Mutational analysis of a nanobody designed against a DUF3006 protein

The target is a DUF3006 domain-containing protein from Eubacteriales: MREQAVVDRFEGDFIILETDHGMIEIPRSHAPVMAGEGMVVWYEGDRILEIDEEETARREAMTRRRFERILGKK

The starting nanobody, numbered sequentially along its chain, is: QVQLVESGGGMVQPGGSLRLSCAASGFTFGSYDMSWVRRAPGKGPEWVSVIFYVDGDTSYADSVEGRFTISRDNAKNTLYLQMNSLKPEDTALYYCARVKLGLRGFSAYWGQGTQVTVSS

Computed backbone of the complex, before any changes:
Amino acid sequence: MREQAVVDRFEGDFIILETDHGMIEIPRSHAPVMAGEGMVVWYEGDRILEIDEEETARREAMTRRRFERILGKK
Amino acid sequence: QVQLVESGGGMVQPGGSLRLSCAASGFTFGSYDMSWVRRAPGKGPEWVSVIFYVDGDTSYADSVEGRFTISRDNAKNTLYLQMNSLKPEDTALYYCARVKLGLRGFSAYWGQGTQVTVSS
Repeated sequence: MREQAVVDRFEGDFIILETDHGMIEIPRSHAPVMAGEGMVVWYEGDRILEIDEEETARREAMTRRRFERILGKK
Repeated sequence: QVQLVESGGGMVQPGGSLRLSCAASGFTFGSYDMSWVRRAPGKGPEWVSVIFYVDGDTSYADSVEGRFTISRDNAKNTLYLQMNSLKPEDTALYYCARVKLGLRGFSAYWGQGTQVTVSS
């Protein structure tokens, strides 16, 4: 039952994930070495299973489009 | 613990200039889009400008375009807003924001803000 989350930040030996159910802490040792802040990941329990690079890129593009609307750029 | 500390606000006459700074810590500064948000007296928050981390491109609200310039120095973990040709309607509390599109919409952290007052 894996779910998506966004890596919010690193705090010491932990990665803080933003999930649909709130913020959770994952030990850094339970994550791929390449997991980084701002990335979309798949997680289950207390482990980050993989990075979703395609979804990460899509969300970066969506952020730009949203700011264009917010700032009146259409 | 994400921290954003804004500074550089003050009182200035119309037509004047100010430069705001935002010191960032507790996260990887270069991996995030950054924005300035302002809250004028009696009004809700207004997004002013954004700088995108992917390519350094910038965007501005129409009300400030041509007068304000957002920039960042990733080596110093610092975001800037250069404000020229200031008008009384620019009076507001200005917040630095770290922005990403979270699972349920924009997720933003911001600091306590720095006050900008433009009056004769």

All structures and changes in binding described here are computed, not measured.

The first step combines the binder mutations D33→Y, V50→W, D55→W and V99→W. Both valines rest against target F67, D55 forms a salt bridge with target R64, and D33 grazes target T63. The prediction is impaired binding, so the starting design remains the template, the best design so far. No reliable complex emerges, and the added aromatic bulk may overcrowd the target helix.

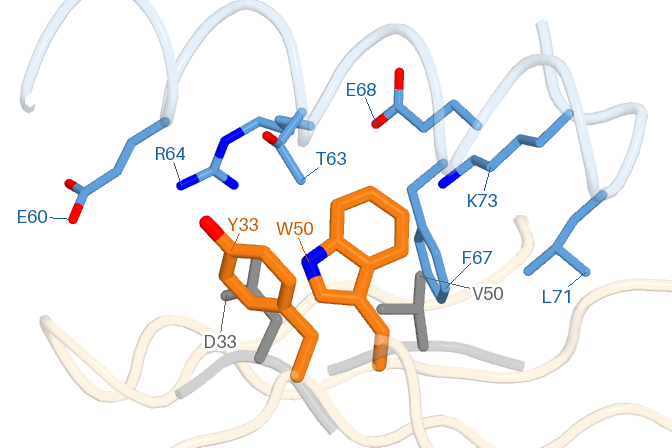
V50→W and D33→Y near target T63 and F67, with old side chains gray, new ones orange and target residues blue. These views use one predicted model apiece and draw its polar contacts as dashes; the description keeps to bonds found in a majority of the models.

S31→N alters a CDR1 serine in marginal contact with target E37. The variant is predicted to bind about as well as the template, which is retained. Asparagine also only brushes that glutamate, which probably explains the indifference.

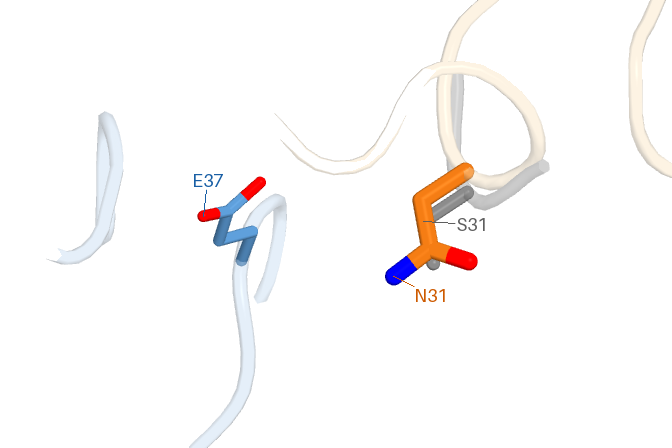
S31→N beside target E37.

Y53→R, D57→S, L101→R and G105→P come together. Y53 hydrogen-bonds to target E60, D57 pairs with target R64, L101 lies against target R59 and M62, and G105 skims target R66. The set appears favorable to modelled binding and enters the template. Both new arginines form salt bridges with target E60, while S57 hydrogen-bonds to target R64. Charge complementarity plausibly helps, though no single mutation can be credited.

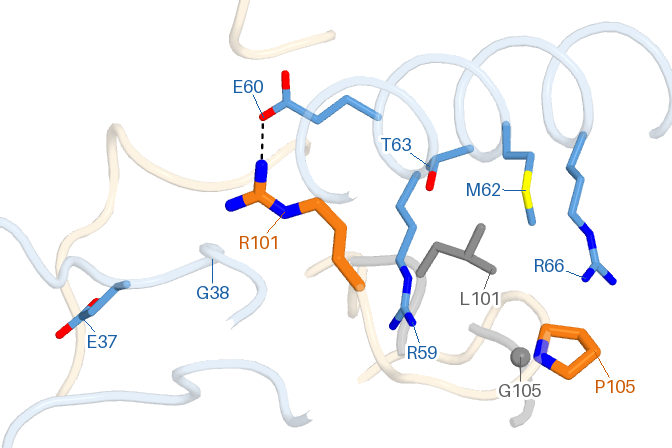
L101→R and G105→P with target R59, E60, M62 and R66.

R98→F replaces a CDR3 arginine that holds target D8 through a salt bridge and a hydrogen bond to its backbone. Weaker binding is predicted, and the template stands. Phenylalanine can supply neither interaction and finds no stable partner, the likely cause of the loss.

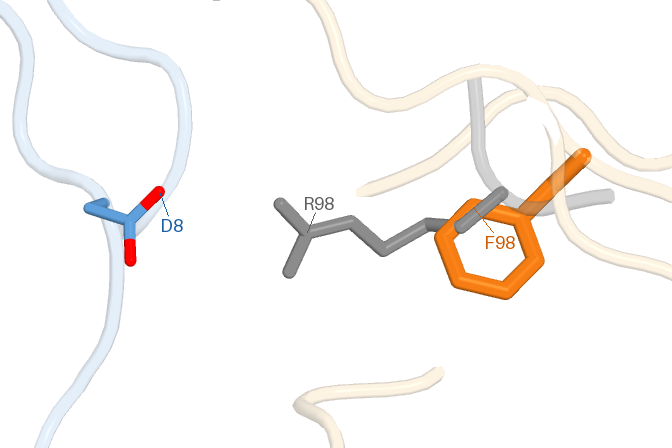
R98→F beside target D8.

G26→M and R98→H change the same arginine along with a glycine bordering target R9 and F10. The variant is modelled as a far worse binder than the template and is discarded. Its placement is uncertain. Histidine, shorter and mostly uncharged, probably serves target D8 poorly, although the methionine may also contribute.

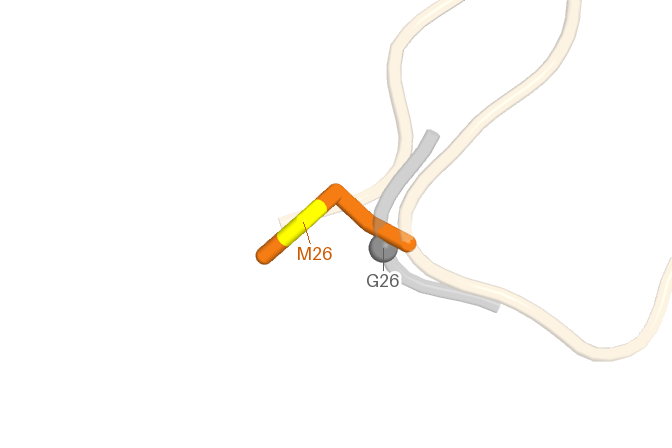
G26→M, with no target residue near enough to draw.

F52→Y and D55→G affect CDR2, where F52 leans on target R64 and F67, and D55 pairs with the same arginine. Together they seem unfavorable to predicted binding and are dropped. There is no dependable model of the complex, but the missing negative charge or the added hydroxyl could be responsible.

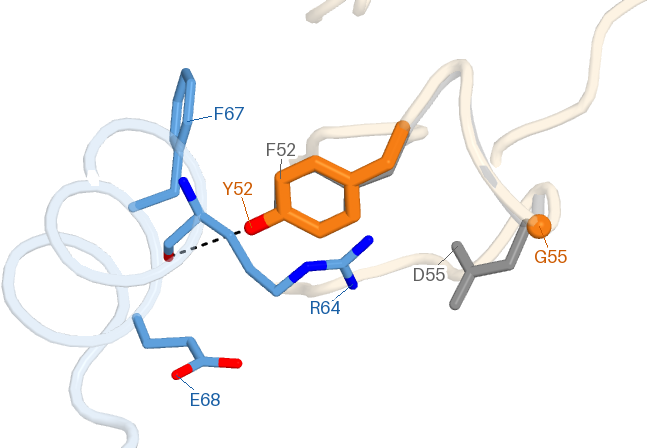
F52→Y and D55→G with target R64, F67 and E68.

S31→T and D55→E modify the serine near target E37 and the aspartate paired with target R64. A large impairment is predicted, leaving the template unchanged. The new contacts cannot be assigned. Since glutamate preserves the charge, side-chain length may matter at position 55, though threonine cannot be excluded as the cause.

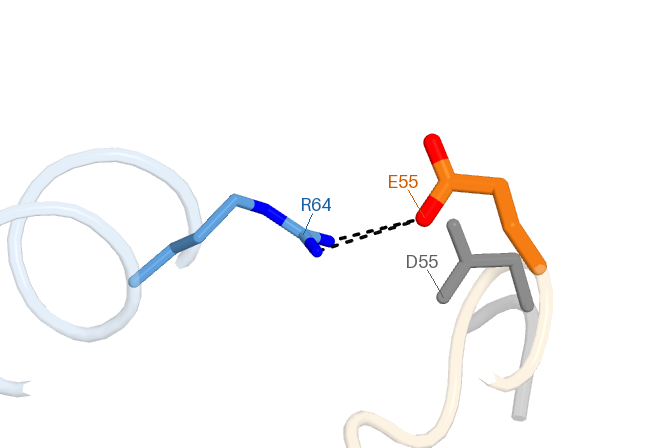
D55→E beside target R64.

The next step joins D33→N, at the edge of target T63, with S107→D, at a serine without a consistent partner. The variant is a better predicted binder and becomes the template. N33 hydrogen-bonds to target E60, whereas D107 sits near the like-charged target E18. Exchanging an acid for an amide near E60 may outweigh that repulsion, but the mutations are not tested separately.

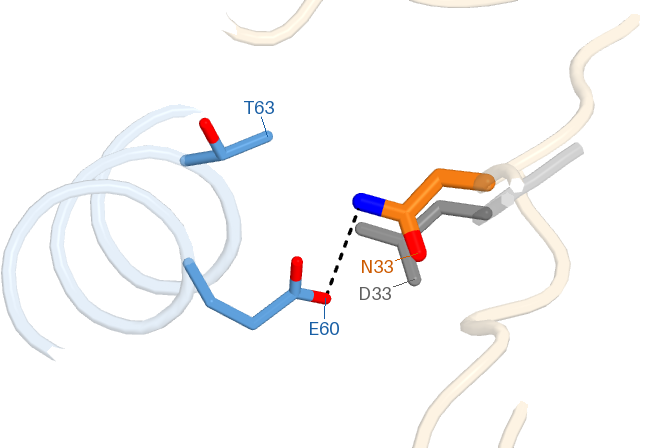
D33→N with target E60 and T63.

R104→G removes a CDR3 side chain that only brushes target R66. The mutation appears unfavorable to computed binding and is not kept. Glycine makes no lasting contact, and binder R101 loses its backbone hydrogen bond to target R59, perhaps because the loop becomes more flexible.

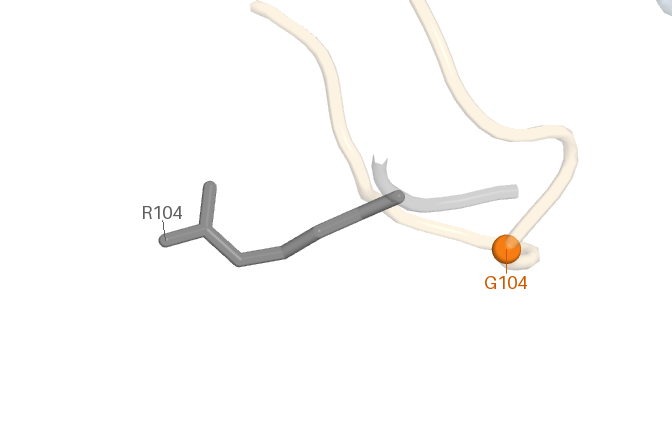
R104→G, with the old binder laid onto the new pose and no target residue within drawing range.

R104→H and P105→G change that arginine and the adjacent proline, which now rests on target R66. Binding is predicted to suffer, so the template stays. The binder shifts, H104 hydrogen-bonds to target D20, and G105 loses the proline's contact. The new bond may not repay the loss of packing and loop rigidity.

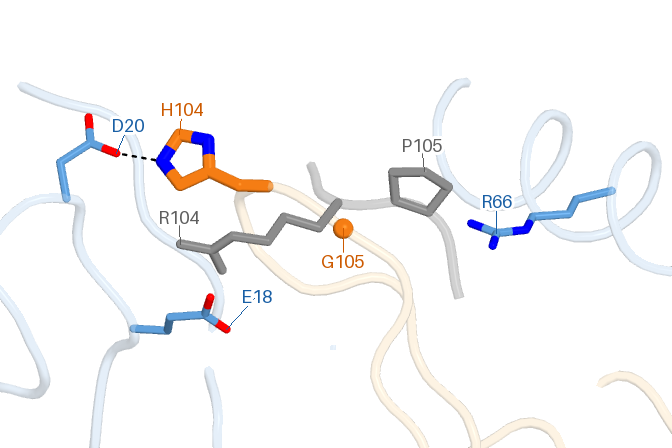
R104→H and P105→G with target E18, D20 and R66.

S35→N enlarges a serine that just reaches target F67. The variant is expected to bind less well than the template and is set aside. Asparagine meets the ring more fully, but binder V50 and S59 lose target L71, and binder K100 loses its salt bridge to target E18. A larger polar group here may displace the surrounding interface.

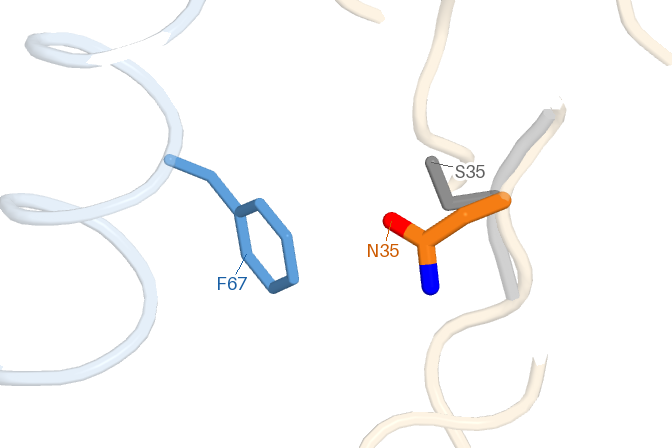
S35→N beside target F67.

V50→G and K100→N replace a valine seated against target F67 and L71 and a lysine paired with target E18. The combination seems strongly unfavorable to modelled binding and is rejected. No trustworthy arrangement is obtained, but removing both hydrophobic packing and a complementary charge is a plausible cause.

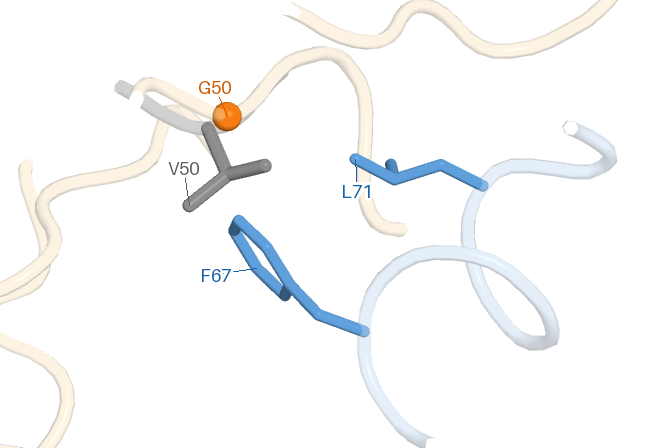
V50→G with target F67 and L71.

S31→N returns alongside Y32→S. S31 lightly touches target E37, while Y32 lies against that glutamate and hydrogen-bonds to the backbone of target D8. Improved binding is predicted, and both mutations are carried forward. S32 has no stable contact, but N31 bonds to the backbone of target E37, and binder R98 gains a salt bridge to its side chain. Since S31→N alone is neutral in an earlier template, removing the ring may let its neighbors reach E37.

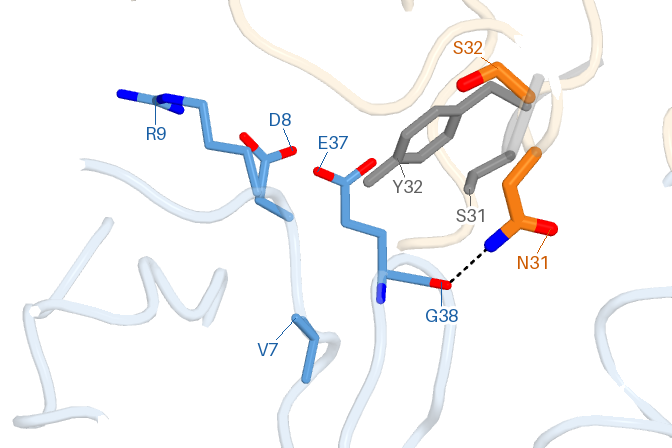
Y32→S and S31→N with target D8, E37 and G38.

F29→L and T58→V involve residues with no persistent target contact. The variant is computed to be a better binder than the template and replaces it. Neither new side chain engages the target. Binder R101 regains a backbone hydrogen bond to target R59, while binder T28 and N31 lose hydrogen bonds to target E37, so the contacts do not explain the gain.

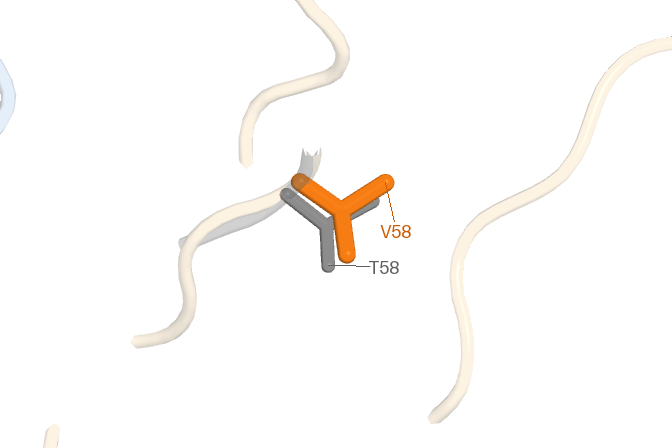
T58→V, with no target residue close enough to show.

N31→S and S32→Y restore the original residues where N31 now only grazes target E37 and S32 has no regular partner. The reversion appears unfavorable to predicted binding and is not adopted. Y32 again bonds to the backbone of target D8 and meets target E37 and G38. These added contacts do not account for the loss, but the result agrees with the earlier preference for N31 with S32.

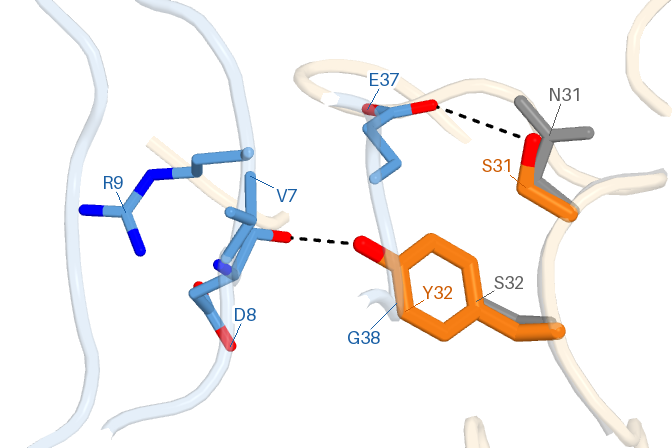
S32→Y and N31→S with target D8, E37 and G38.

G26→Y and Y109→E alter the glycine bordering target R9 and F10 and a tyrosine hydrogen-bonded to target D8 and R9. The prediction is an impairment, and the template is kept. Y26 scarcely reaches target R9, while E109 gives up the tyrosine's bonds and brings a negative charge near target D8. That exchange is the likelier cause, although it is not isolated.

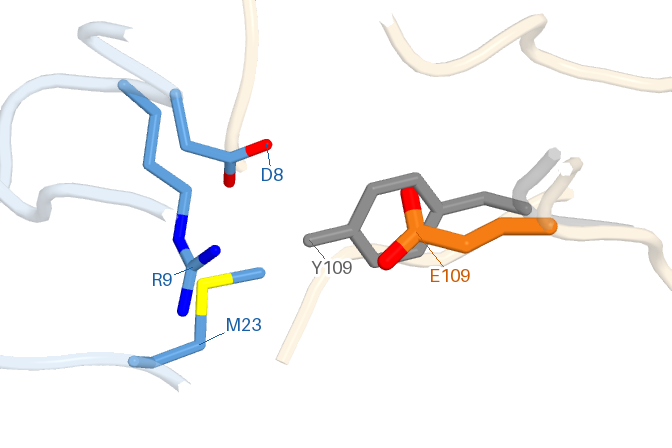
Y109→E with target D8, R9 and M23.

V50→S changes only the valine resting against target F67. The variant is a far worse predicted binder than the template and is discarded. Serine makes only glancing contact with target F67 and L71, and is probably too small and polar for this hydrophobic patch.

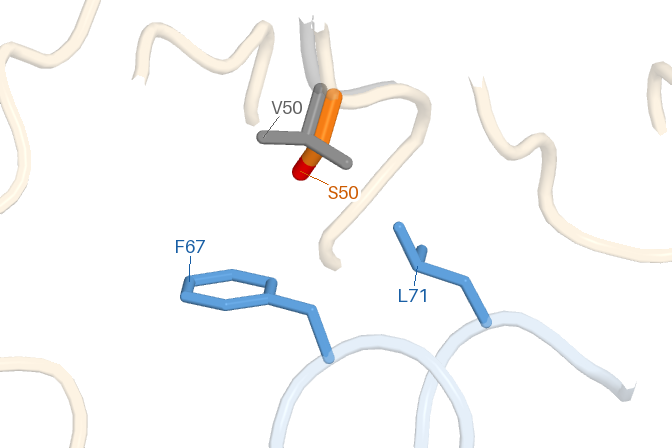
V50→S with target F67 and L71.

F52→Q and F106→I replace two aromatic rings, the first against target R64 and F67, the second against target R66, F67 and I70. The pair seems highly unfavorable to computed binding and is dropped. The binder cannot be placed with confidence. Lost aromatic packing around target F67 is a likely reason, though each mutation's share is unknown.

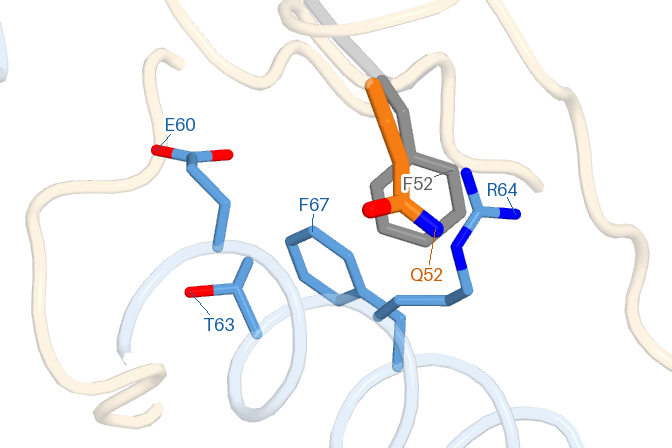
F52→Q with target E60, T63, R64 and F67.

R53→H exchanges a CDR2 arginine that forms a salt bridge with target E60. An improvement in binding is predicted, and the mutation is kept. Histidine both hydrogen-bonds to the glutamate and lies against it, suggesting that fit matters more than charge here. The original tyrosine makes similar contacts, however, and the two are never compared directly.

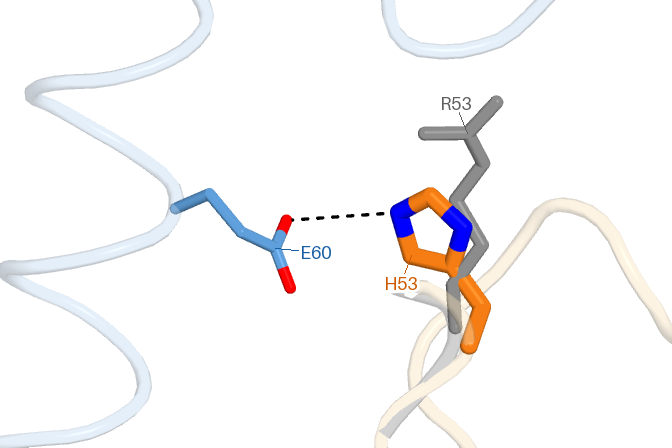
R53→H beside target E60.

This variant is the best design overall and is predicted to bind far better than the starting nanobody. It carries F29→L, S31→N, Y32→S, D33→N, Y53→H, D57→S, T58→V, L101→R, G105→P and S107→D: QVQLVESGGGMVQPGGSLRLSCAASGFTLGNSNMSWVRRAPGKGPEWVSVIFHVDGSVSYADSVEGRFTISRDNAKNTLYLQMNSLKPEDTALYYCARVKRGLRPFDAYWGQGTQVTVSS

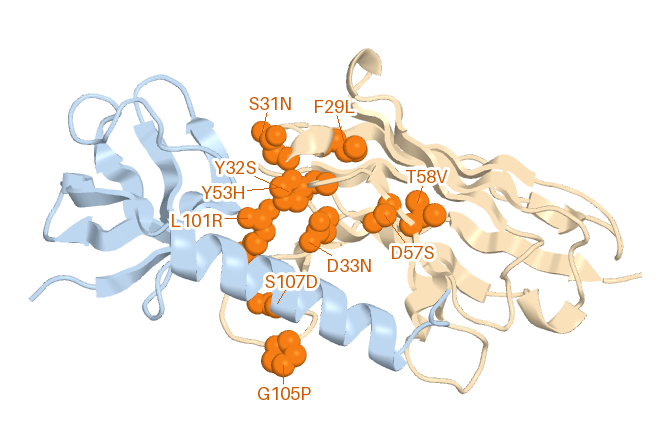
The final complex, with the target pale blue, the binder pale orange and side chains that differ from the start as orange spheres.

The predictions favor a binder that covers target F67, I70 and L71 with well-fitted hydrophobic side chains, here aromatic W47, F52 and F106 and compact V50 and V99. Around this patch they favor complementary charges, with D55 facing target R64, R98 facing target D8 and K100 facing target E18, while Y109 hydrogen-bonds to target D8 and R9. Target E60 is best met by the hydrogen-bonding N33 and H53 together with the positive R101. Single mutations support V50, H53 and R98 most directly, while the other preferences rest on grouped mutations or modelled contacts alone.

The predictions also favor a small residue at binder position 35, N31 paired with S32, and R104 with P105 in CDR3. They disfavor crowding target F67 with bulky rings, replacing its hydrophobic partners with polar groups, introducing glycine at binder positions 104 or 105, and probably placing an acid beside target D8.